Researcher: One residue stands out on this target, a MarR family transcriptional regulator from Nocardioides sp.: an acidic aspartate on a helix, beside a greasy patch. The binder is a nanobody, and both chains are numbered straight through from their first residue.
Target sequence: MVNASGSVTEVTEVDEVTELASDLVTRAARLVRELRRRLDLPAGIRVLSVLDEFGPSTVTQLATAYSCSQPTMTGLVNQLLEQDWATKEPHPTDTRASLVVATSAGAAALARARRLNGEAIRARLEQHPSLTTEELRTTVTVLRELLAVPVPEDYE
Starting nanobody: QVQLVETGGGLVQTGGSLRLSCKASGRTSELRAMGWFRQAPGKERDFVAKIWPRSGYTTYADSVKGRFTISRDNASNMVYLLMNNLKPEDTAVYYCAAQSRIATPDWTPEDVDYWGQGTQVTVSS

Predicted complex (target, then binder):
Amino acid sequence: MVNASGSVTEVTEVDEVTELASDLVTRAARLVRELRRRLDLPAGIRVLSVLDEFGPSTVTQLATAYSCSQPTMTGLVNQLLEQDWATKEPHPTDTRASLVVATSAGAAALARARRLNGEAIRARLEQHPSLTTEELRTTVTVLRELLAVPVPEDYE
Amino acid sequence: QVQLVETGGGLVQTGGSLRLSCKASGRTSELRAMGWFRQAPGKERDFVAKIWPRSGYTTYADSVKGRFTISRDNASNMVYLLMNNLKPEDTAVYYCAAQSRIATPDWTPEDVDYWGQGTQVTVSS
């Protein structure tokens, strides 16, 4: 099935690594979506995750990191403020801006949400006929290491 | 599995300056914040300064504001503490600290996941 140009072979010959990587993303996305639906976690939890990654942030910075509009993020931040999961602090160099800062209660809420996710996965493992803790450990290691690789700045 | 290594401690006269360095190695992508604590003889470890490397946001203990500056170099996983106008009460072992969990701006030793071995800073009168 090899053509003179090799085009058919190249089109149909997606290497195994690329197929596995694509499948990883597809299945991970499905898993996360199913967990969100099952656990019905507050929308503010995802904003707390952004604050966890970046620390104190403006609403504009949060909107960019979360990939939503600024009015949408303002609404989410207001929910965090109402629950005392975040506060606003003065921006150190821009007096017209405020920083959204997670509170101890917000940190606890994020930790609880992450624990609930873990418990749901643990329950699935206990019901599965053959999956092992070692296989879970390998999966977590792979994800952690992939996320540690910087995106190449020179890639065009 | 993060290792922190401090350098830059030493003896300095009152009013002098030192720069401490901390290199993080290992699984550093999980770190949320890095910073410094210090421990004077017979005292508890006290917060000094904190930085979130992703955003560059910093916080300081009141006793060091205006004199100390924390900064980072993300390419090298380095965090620095520039200490100016040093006073005898700044004498302590300085520890690099890192946290992989979400943290409020207020840091206590219980919030820290990784510690360096410490470097002595002595400020003589």
The aspartate is the target's Asp52. What meets it at the start?

Modeller: Two binder residues. Arg32, in CDR1, forms a salt bridge with it, and Ile102, in CDR3, gives it a backbone hydrogen bond while packing on the target's Asp52, Ala107 and Leu110. Structures and binding changes alike are computed, and no measurement has confirmed them. I call the best design so far the parent.

Researcher: Is the Ser29→Arg, Tyr57→Ser mutant likely to hurt the interaction with the target?

Modeller: Yes, the prediction is a large loss, so the parent stays. Tyr57, in the binder's CDR2, lies against the target's Pro56, Pro92 and Leu99, while Ser29 in CDR1 has no steady contact. The mutant's modelled pose is too uncertain to show new contacts. Serine offers much less surface than tyrosine, which may matter, but the two replacements aren't separated here.

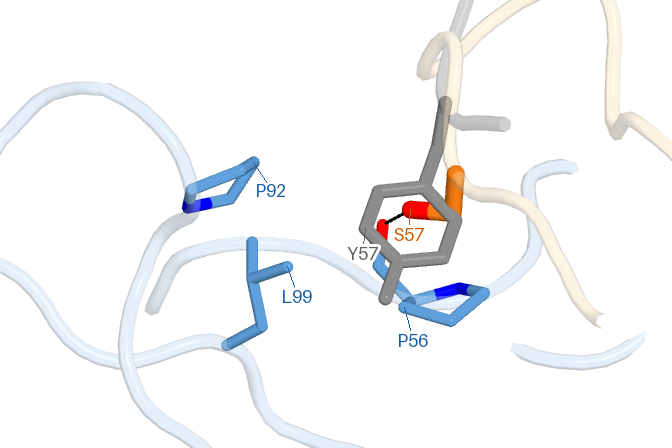
Tyr57→Ser, with the old side chain gray, the new one orange and the target's Pro56, Pro92 and Leu99 blue. Here and below, any dashes link polar atoms that lie close in one sampled model; the description keeps to bonds found in a majority of the models.

Researcher: What is the net effect on binding when the parent takes Ser29→Glu, Arg32→Lys, Tyr57→Gln and Ile102→Leu together?

Modeller: A net loss in predicted binding, a plain one, and the parent is kept. The replacements touch the salt bridge to the target's Asp52, the tyrosine's packing, and Ile102's place beside Ala107 and Leu110. Lysine keeps the positive charge and leucine stays greasy, so the loss of the aromatic ring at 57 is a reasonable suspect. With four replacements and no reliable pose, it remains only that.

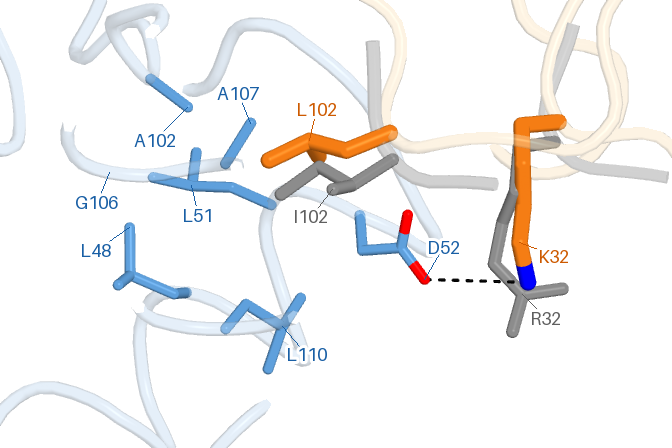
Ile102→Leu and Arg32→Lys, near the target's Leu48, Leu51, Asp52, Ala102, Gly106, Ala107 and Leu110.

Researcher: Does the Tyr57→Gly mutant bind the target more tightly than the parent does?

Modeller: No, far less tightly, according to the prediction, and the parent is unchanged. This replacement stands alone, so the loss belongs to position 57. Glycine has no side chain to cover the target's Pro56, Pro92 and Leu99, which probably explains the result, although the model doesn't place the mutant with confidence.

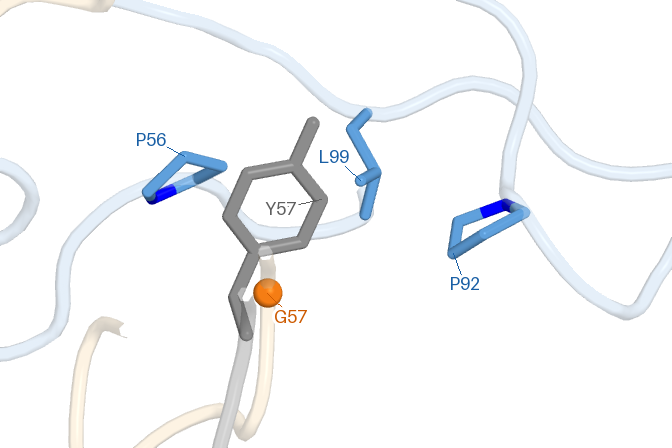
Tyr57→Gly, facing the target's Pro56, Pro92 and Leu99.

Researcher: Does combining Arg27→Gln, Glu30→Trp, Tyr57→Val and Ile102→Pro make this a weaker binder?

Modeller: Yes, weaker by the prediction, and the parent holds its place. In the parent, Arg27 and Glu30 of CDR1 both sit against the target's Arg144. Arg27 carries the same charge as that residue, whereas Glu30 forms a salt bridge with it. Tryptophan can't replace that charge pairing, one plausible cost among several. The new contacts can't be read, and no single replacement can be blamed.

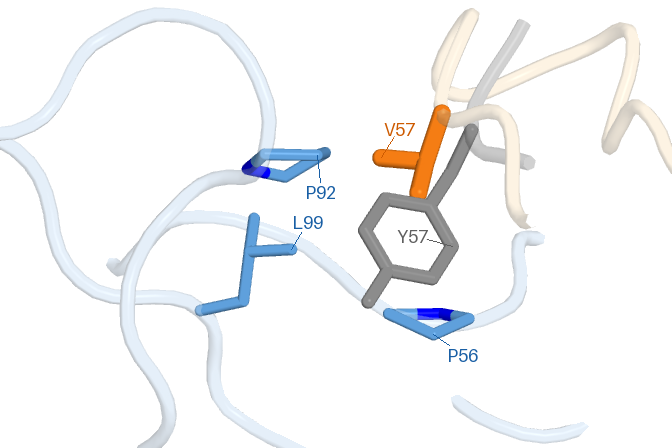
Tyr57→Val in the four-replacement mutant, with the target's Pro56, Pro92 and Leu99.

Researcher: Is Tyr57→Val by itself likely to hurt the interaction?

Modeller: Yes, it is expected to weaken binding, and the parent remains. Valine is greasy, as the target's Pro56, Pro92 and Leu99 would seem to invite, but it is smaller than tyrosine and has no ring. Greasiness alone therefore appears not to be enough here. The mutant's own contacts are unresolved.

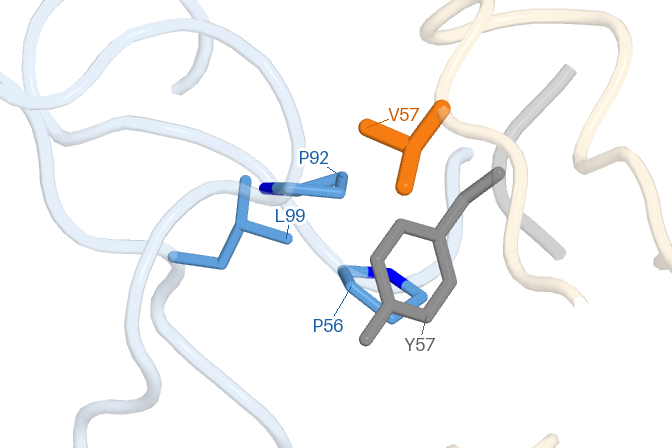
Tyr57→Val as a lone replacement, with the target's Pro56, Pro92 and Leu99.

Researcher: What is the net effect when the parent is altered to Glu30→Ser, Arg54→Phe, Ile102→Glu and Thr104→Gln?

Modeller: A large net loss in predicted binding, so the parent carries on. Before the change, Glu30 pairs with the target's Arg144, and Arg54 in CDR2 pairs with Glu53 and packs on Phe54. In CDR3, Ile102 sits by Asp52 and Thr104 lies on Thr103 and Ser104. Glutamate at 102 would put a negative charge near the target's negative Asp52, a likely handicap. The pose is unreliable, and the four effects can't be divided.

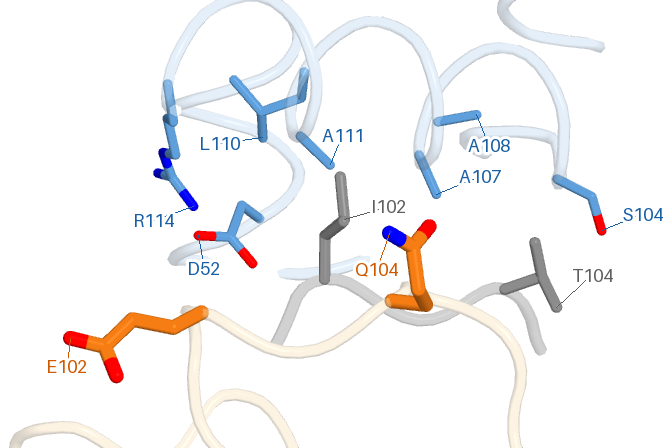
Ile102→Glu and Thr104→Gln laid onto the earlier design's pose, near the target's Asp52, Ser104, Ala107, Ala108, Leu110, Ala111 and Arg114.

Researcher: Does the Ile102→Lys mutant bind more tightly than the parent? Its charge is opposite to that of Asp52.

Modeller: No, less tightly, the prediction says, and the parent stays. The opposite charge evidently doesn't rescue it. Ile102 also rests on the target's Ala107 and Leu110, and a charged lysine is probably a poor partner for those nonpolar side chains. That is inferred from the parent's contacts, since the mutant's are not settled.

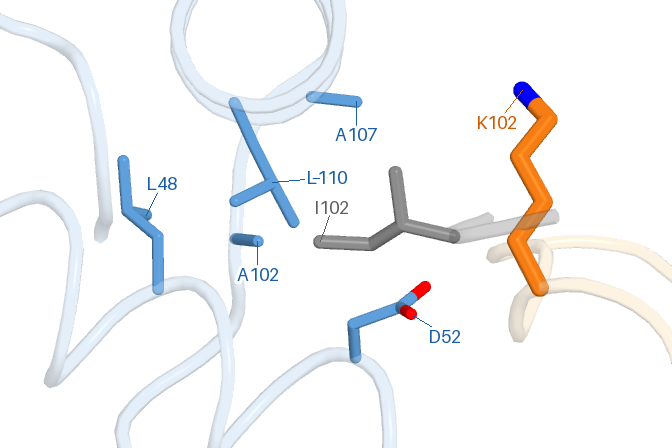
Ile102→Lys, beside the target's Leu48, Asp52, Ala102, Ala107 and Leu110.

Researcher: Does Ser55→Met with Tyr57→Arg make this binder a weaker one?

Modeller: Yes, much weaker in the prediction, and neither replacement is kept. The side chain of Ser55, in CDR2, hydrogen-bonds to the backbone of the target's Phe54, and methionine is ill suited to replacing that bond. Arginine at 57 also gives up the tyrosine ring. Either change could contribute, and the uncertain pose doesn't say which dominates.

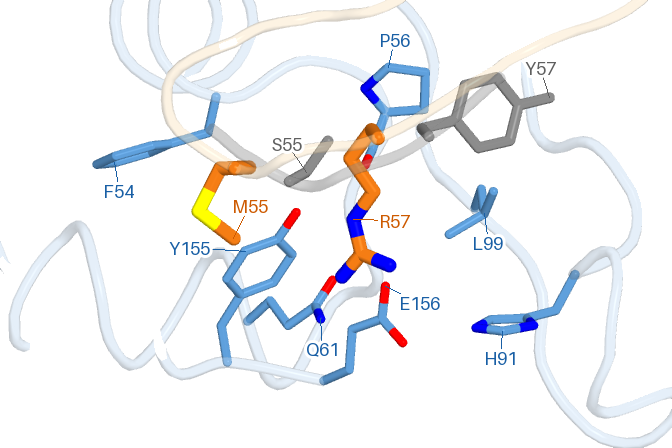
Tyr57→Arg and Ser55→Met, near the target's Phe54, Pro56, Gln61, His91, Leu99, Tyr155 and Glu156.

Researcher: Is Ile102→Phe likely to hurt the interaction with the target?

Modeller: No, it is predicted to help, and this mutant becomes the new parent. Phe102 still packs on the target's Asp52, Ala107 and Leu110, and now also reaches Leu48, Leu51 and Ala102. The backbone hydrogen bond to Asp52 is no longer seen. The larger greasy side chain seems to repay that by covering more of the nonpolar patch.

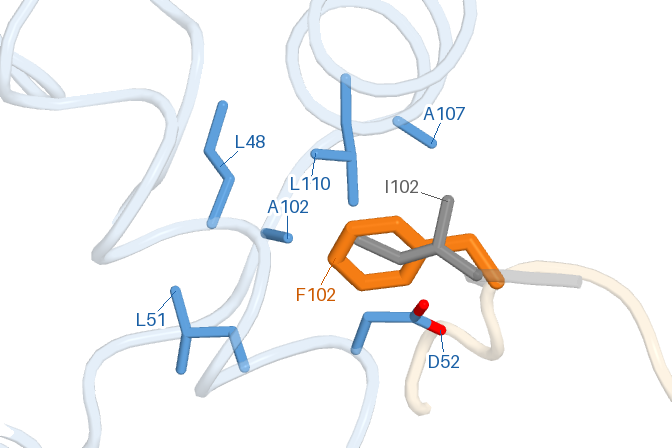
Ile102→Phe, among the target's Leu48, Leu51, Asp52, Ala102, Ala107 and Leu110.

Researcher: What is the net effect on binding when that parent is altered to Phe102→Met?

Modeller: No clear net effect is predicted, so the parent keeps its phenylalanine. Met102 packs on the same six target residues: Leu48, Leu51, Asp52, Ala102, Ala107 and Leu110. Both side chains are sizeable and greasy, which may be why the patch accepts either.

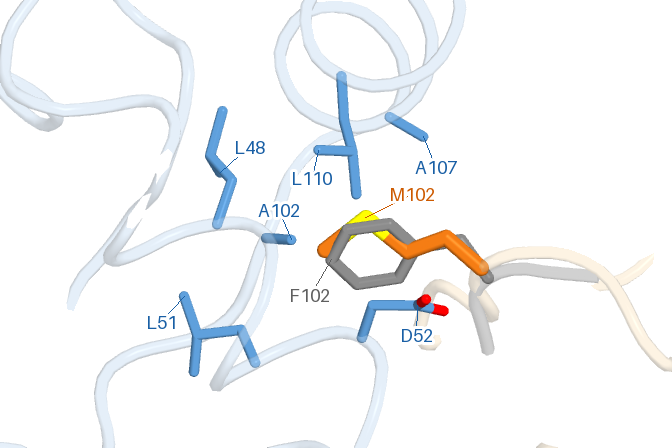
Phe102→Met, with the target's Leu48, Leu51, Asp52, Ala102, Ala107 and Leu110.

Researcher: Does the Ser55→Asn, Pro105→Leu mutant bind the target more tightly than the parent does?

Modeller: Yes, more tightly by the prediction, and both replacements go into the new parent. Asn55 hydrogen-bonds to the backbone of the target's Phe54, as Ser55 does, and adds the backbone of Pro56. In CDR3, Pro105 touches only Val101, while Leu105 packs on Glu89 as well. Elsewhere, the binder's Arg32 gains a hydrogen bond to the backbone of Asp52, and Trp52 loses its packing on Phe54. Asparagine's larger polar side chain may explain the extra bond, but the gain can't be assigned to either replacement.

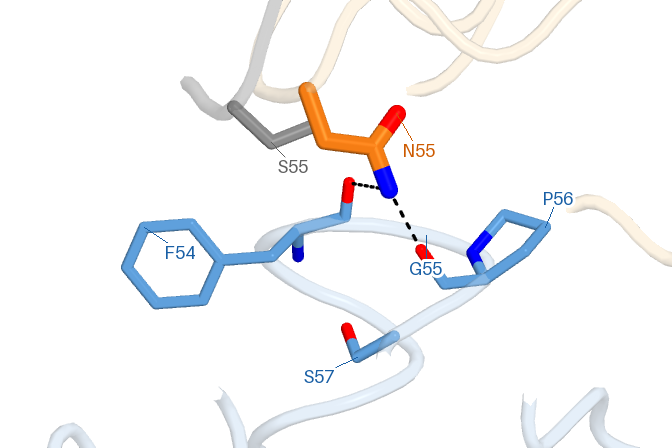
Ser55→Asn, against the target's Phe54, Gly55, Pro56 and Ser57.

Researcher: Does Phe102→Trp make this binder a weaker binder?

Modeller: Yes, weaker in the prediction, so Phe102 remains in the parent. Trp102 packs on the same six target residues as phenylalanine, and the only listed loss is Asn55's packing on the target's Gly55. Those contacts don't really explain the drop. Tryptophan's extra bulk may fit less comfortably, but that is a guess.

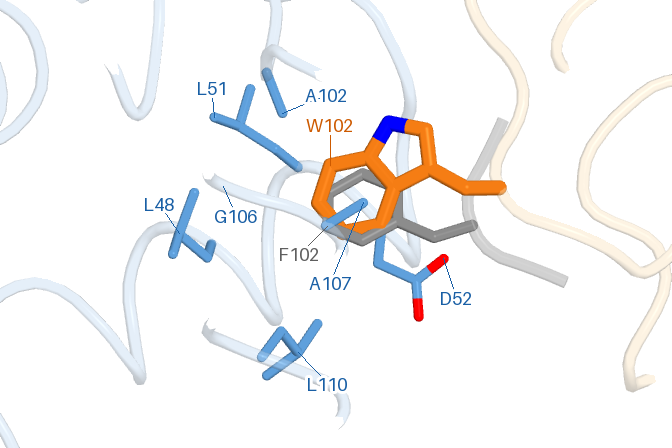
Phe102→Trp, with the target's Leu48, Leu51, Asp52, Ala102, Gly106, Ala107 and Leu110.

Researcher: Is Arg54→Trp likely to hurt the interaction with the target?

Modeller: Yes, it is predicted to hurt it, and the parent keeps Arg54. That arginine packs on the target's Glu53 and Phe54 and forms a salt bridge with Glu53. Trp54 holds on to Phe54 alone, and neighbouring Asn55 loses its packing on Gly55. The bulky ring system may be crowding this part of CDR2.

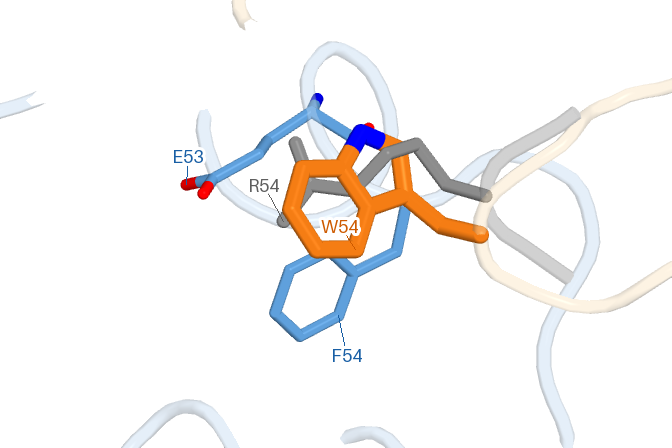
Arg54→Trp, with the target's Glu53 and Phe54.

Researcher: What is the net effect of altering the parent to Arg54→Lys and Tyr57→Lys?

Modeller: A large net loss in predicted binding, and the parent is retained. Lys54 preserves the contacts with the target's Glu53 and Phe54, salt bridge included. Lys57 still packs on Pro56 and Leu99 but no longer on Pro92. Losing the aromatic ring at 57 is therefore the likelier cause, though the pair isn't tested separately.

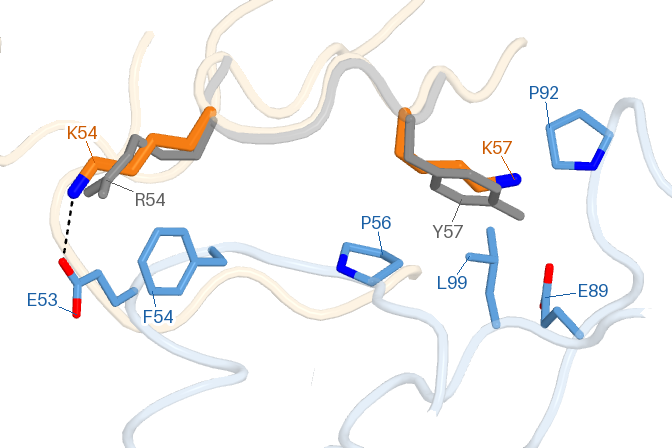
Tyr57→Lys and Arg54→Lys, near the target's Glu53, Phe54, Pro56, Glu89, Pro92 and Leu99.

Researcher: Does the Glu30→Asp, Arg54→Val, Thr104→Val, Leu105→Arg mutant bind more tightly than the parent?

Modeller: Yes, more tightly, the prediction says, and all four replacements enter the new parent. Asp30 forms a salt bridge with the target's Arg144, which Glu30 only grazes in the previous parent. Val54 gives up the salt bridge with Glu53 but keeps Phe54. Val104 packs on Ala102 and Thr103, where Thr104 has only slight contact. Arg105 trades Val101 for a salt bridge with Glu89, and Tyr57 gains a hydrogen bond to that same glutamate. Better-matched charges may outweigh the lost one, but the credit belongs to the group.

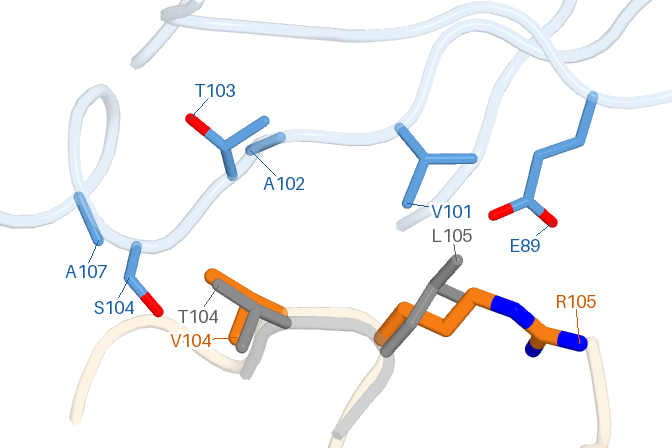
Thr104→Val and Leu105→Arg, near the target's Glu89, Val101, Ala102, Thr103, Ser104 and Ala107.

Researcher: Does the set Arg27→Lys, Asp30→Lys, Arg32→Asn and Arg101→Leu make it a weaker binder?

Modeller: Yes, much weaker by prediction, and the parent is unchanged. Asp30 pairs with the target's Arg144 and Arg32 with Asp52, while Arg101 in CDR3 makes only slight contact with Asp52. Lysine at 30 would face Arg144 with a like charge, and asparagine at 32 carries no charge for Asp52. Losing those pairings probably hurts, though the pose is unclear and the shares are unknown.

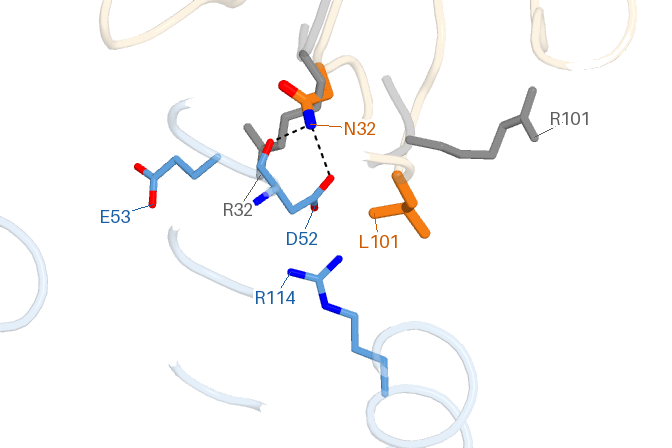
Arg32→Asn and Arg101→Leu, beside the target's Asp52, Glu53 and Arg114.

Researcher: Is the Arg32→Tyr, Asn55→Thr mutant likely to hurt the interaction?

Modeller: Yes, badly, according to the prediction, so neither replacement is adopted. Arg32 has both a salt bridge to the target's Asp52 and a hydrogen bond to its backbone, while Asn55 bonds to the backbone of Phe54 and Pro56. Tyrosine lacks the positive charge that Asp52 pairs with, a likely part of the loss. Threonine's share can't be isolated, and no dependable new contacts are available.

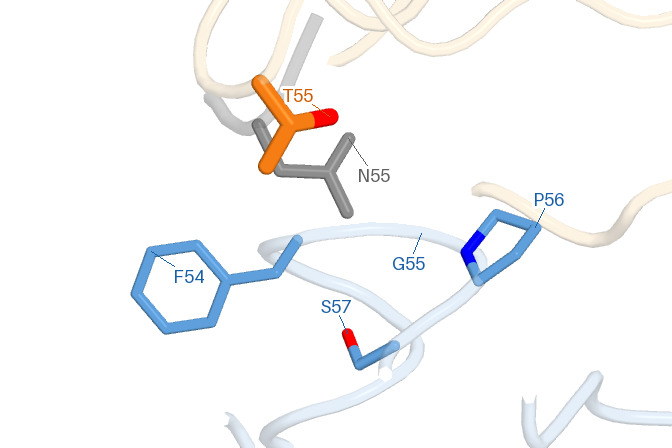
Asn55→Thr, near the target's Phe54, Gly55, Pro56 and Ser57.

Researcher: What is the net effect on binding of Phe102→Ser with Val104→His?

Modeller: A large net loss is predicted, and the parent stands. Ser102 makes a backbone hydrogen bond to the target's Asp52 but drops all of phenylalanine's packing. His104 keeps Thr103 and loses Ala102. Arg32 gains packing on Glu53, while Asn55 loses Phe54. Serine is probably too small and polar for the greasy patch, though histidine may add to the damage.

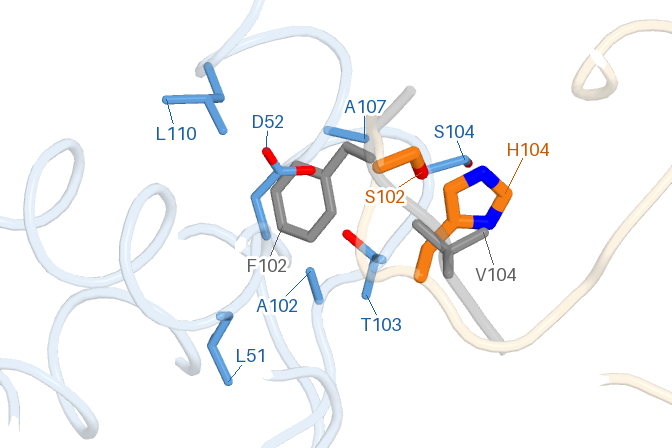
Phe102→Ser and Val104→His, near the target's Leu51, Asp52, Ala102, Thr103, Ser104, Ala107 and Leu110.

Researcher: Which design is the overall best, then?

Modeller: The parent from the mutant that brought in Asp30, Val54, Val104 and Arg105. It also carries Asn55 and Phe102, and its predicted binding is far better than the starting design's.
Final nanobody: QVQLVETGGGLVQTGGSLRLSCKASGRTSDLRAMGWFRQAPGKERDFVAKIWPVNGYTTYADSVKGRFTISRDNASNMVYLLMNNLKPEDTAVYYCAAQSRFAVRDWTPEDVDYWGQGTQVTVSS

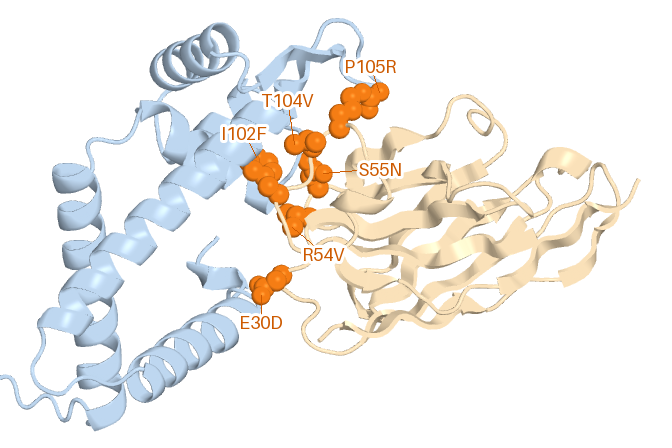
The whole final complex, target pale blue and binder pale orange, with the side chains that differ from the start as orange spheres.

Researcher: What does this target want from a binder?

Modeller: The predictions favor a large greasy side chain at binder position 102, against the target's Leu48, Leu51, Ala102, Ala107 and Leu110. Phenylalanine and methionine come out alike, while lysine and tryptophan each lose on their own. Serine and glutamate appear only in losing combinations.

Position 57 favors tyrosine, over the target's Pro56, Pro92 and Leu99. Glycine and valine fail alone, and serine, glutamine, arginine and lysine fail in company.

Charge should be matched around the edges. Arginine at 32 suits Asp52, an acidic residue at 30 suits Arg144, and arginine at 105 suits Glu89, though none of these is tested in isolation. At 55, a polar side chain that bonds to the backbone of Phe54 looks useful, and asparagine also reaches Pro56.

Position 54 is less settled. Tryptophan loses alone, while valine succeeds only as part of a group. Valine at 104 has the same caveat. What to avoid, then, is shrinking the side chain at 102, removing the ring at 57, or setting like charges against each other.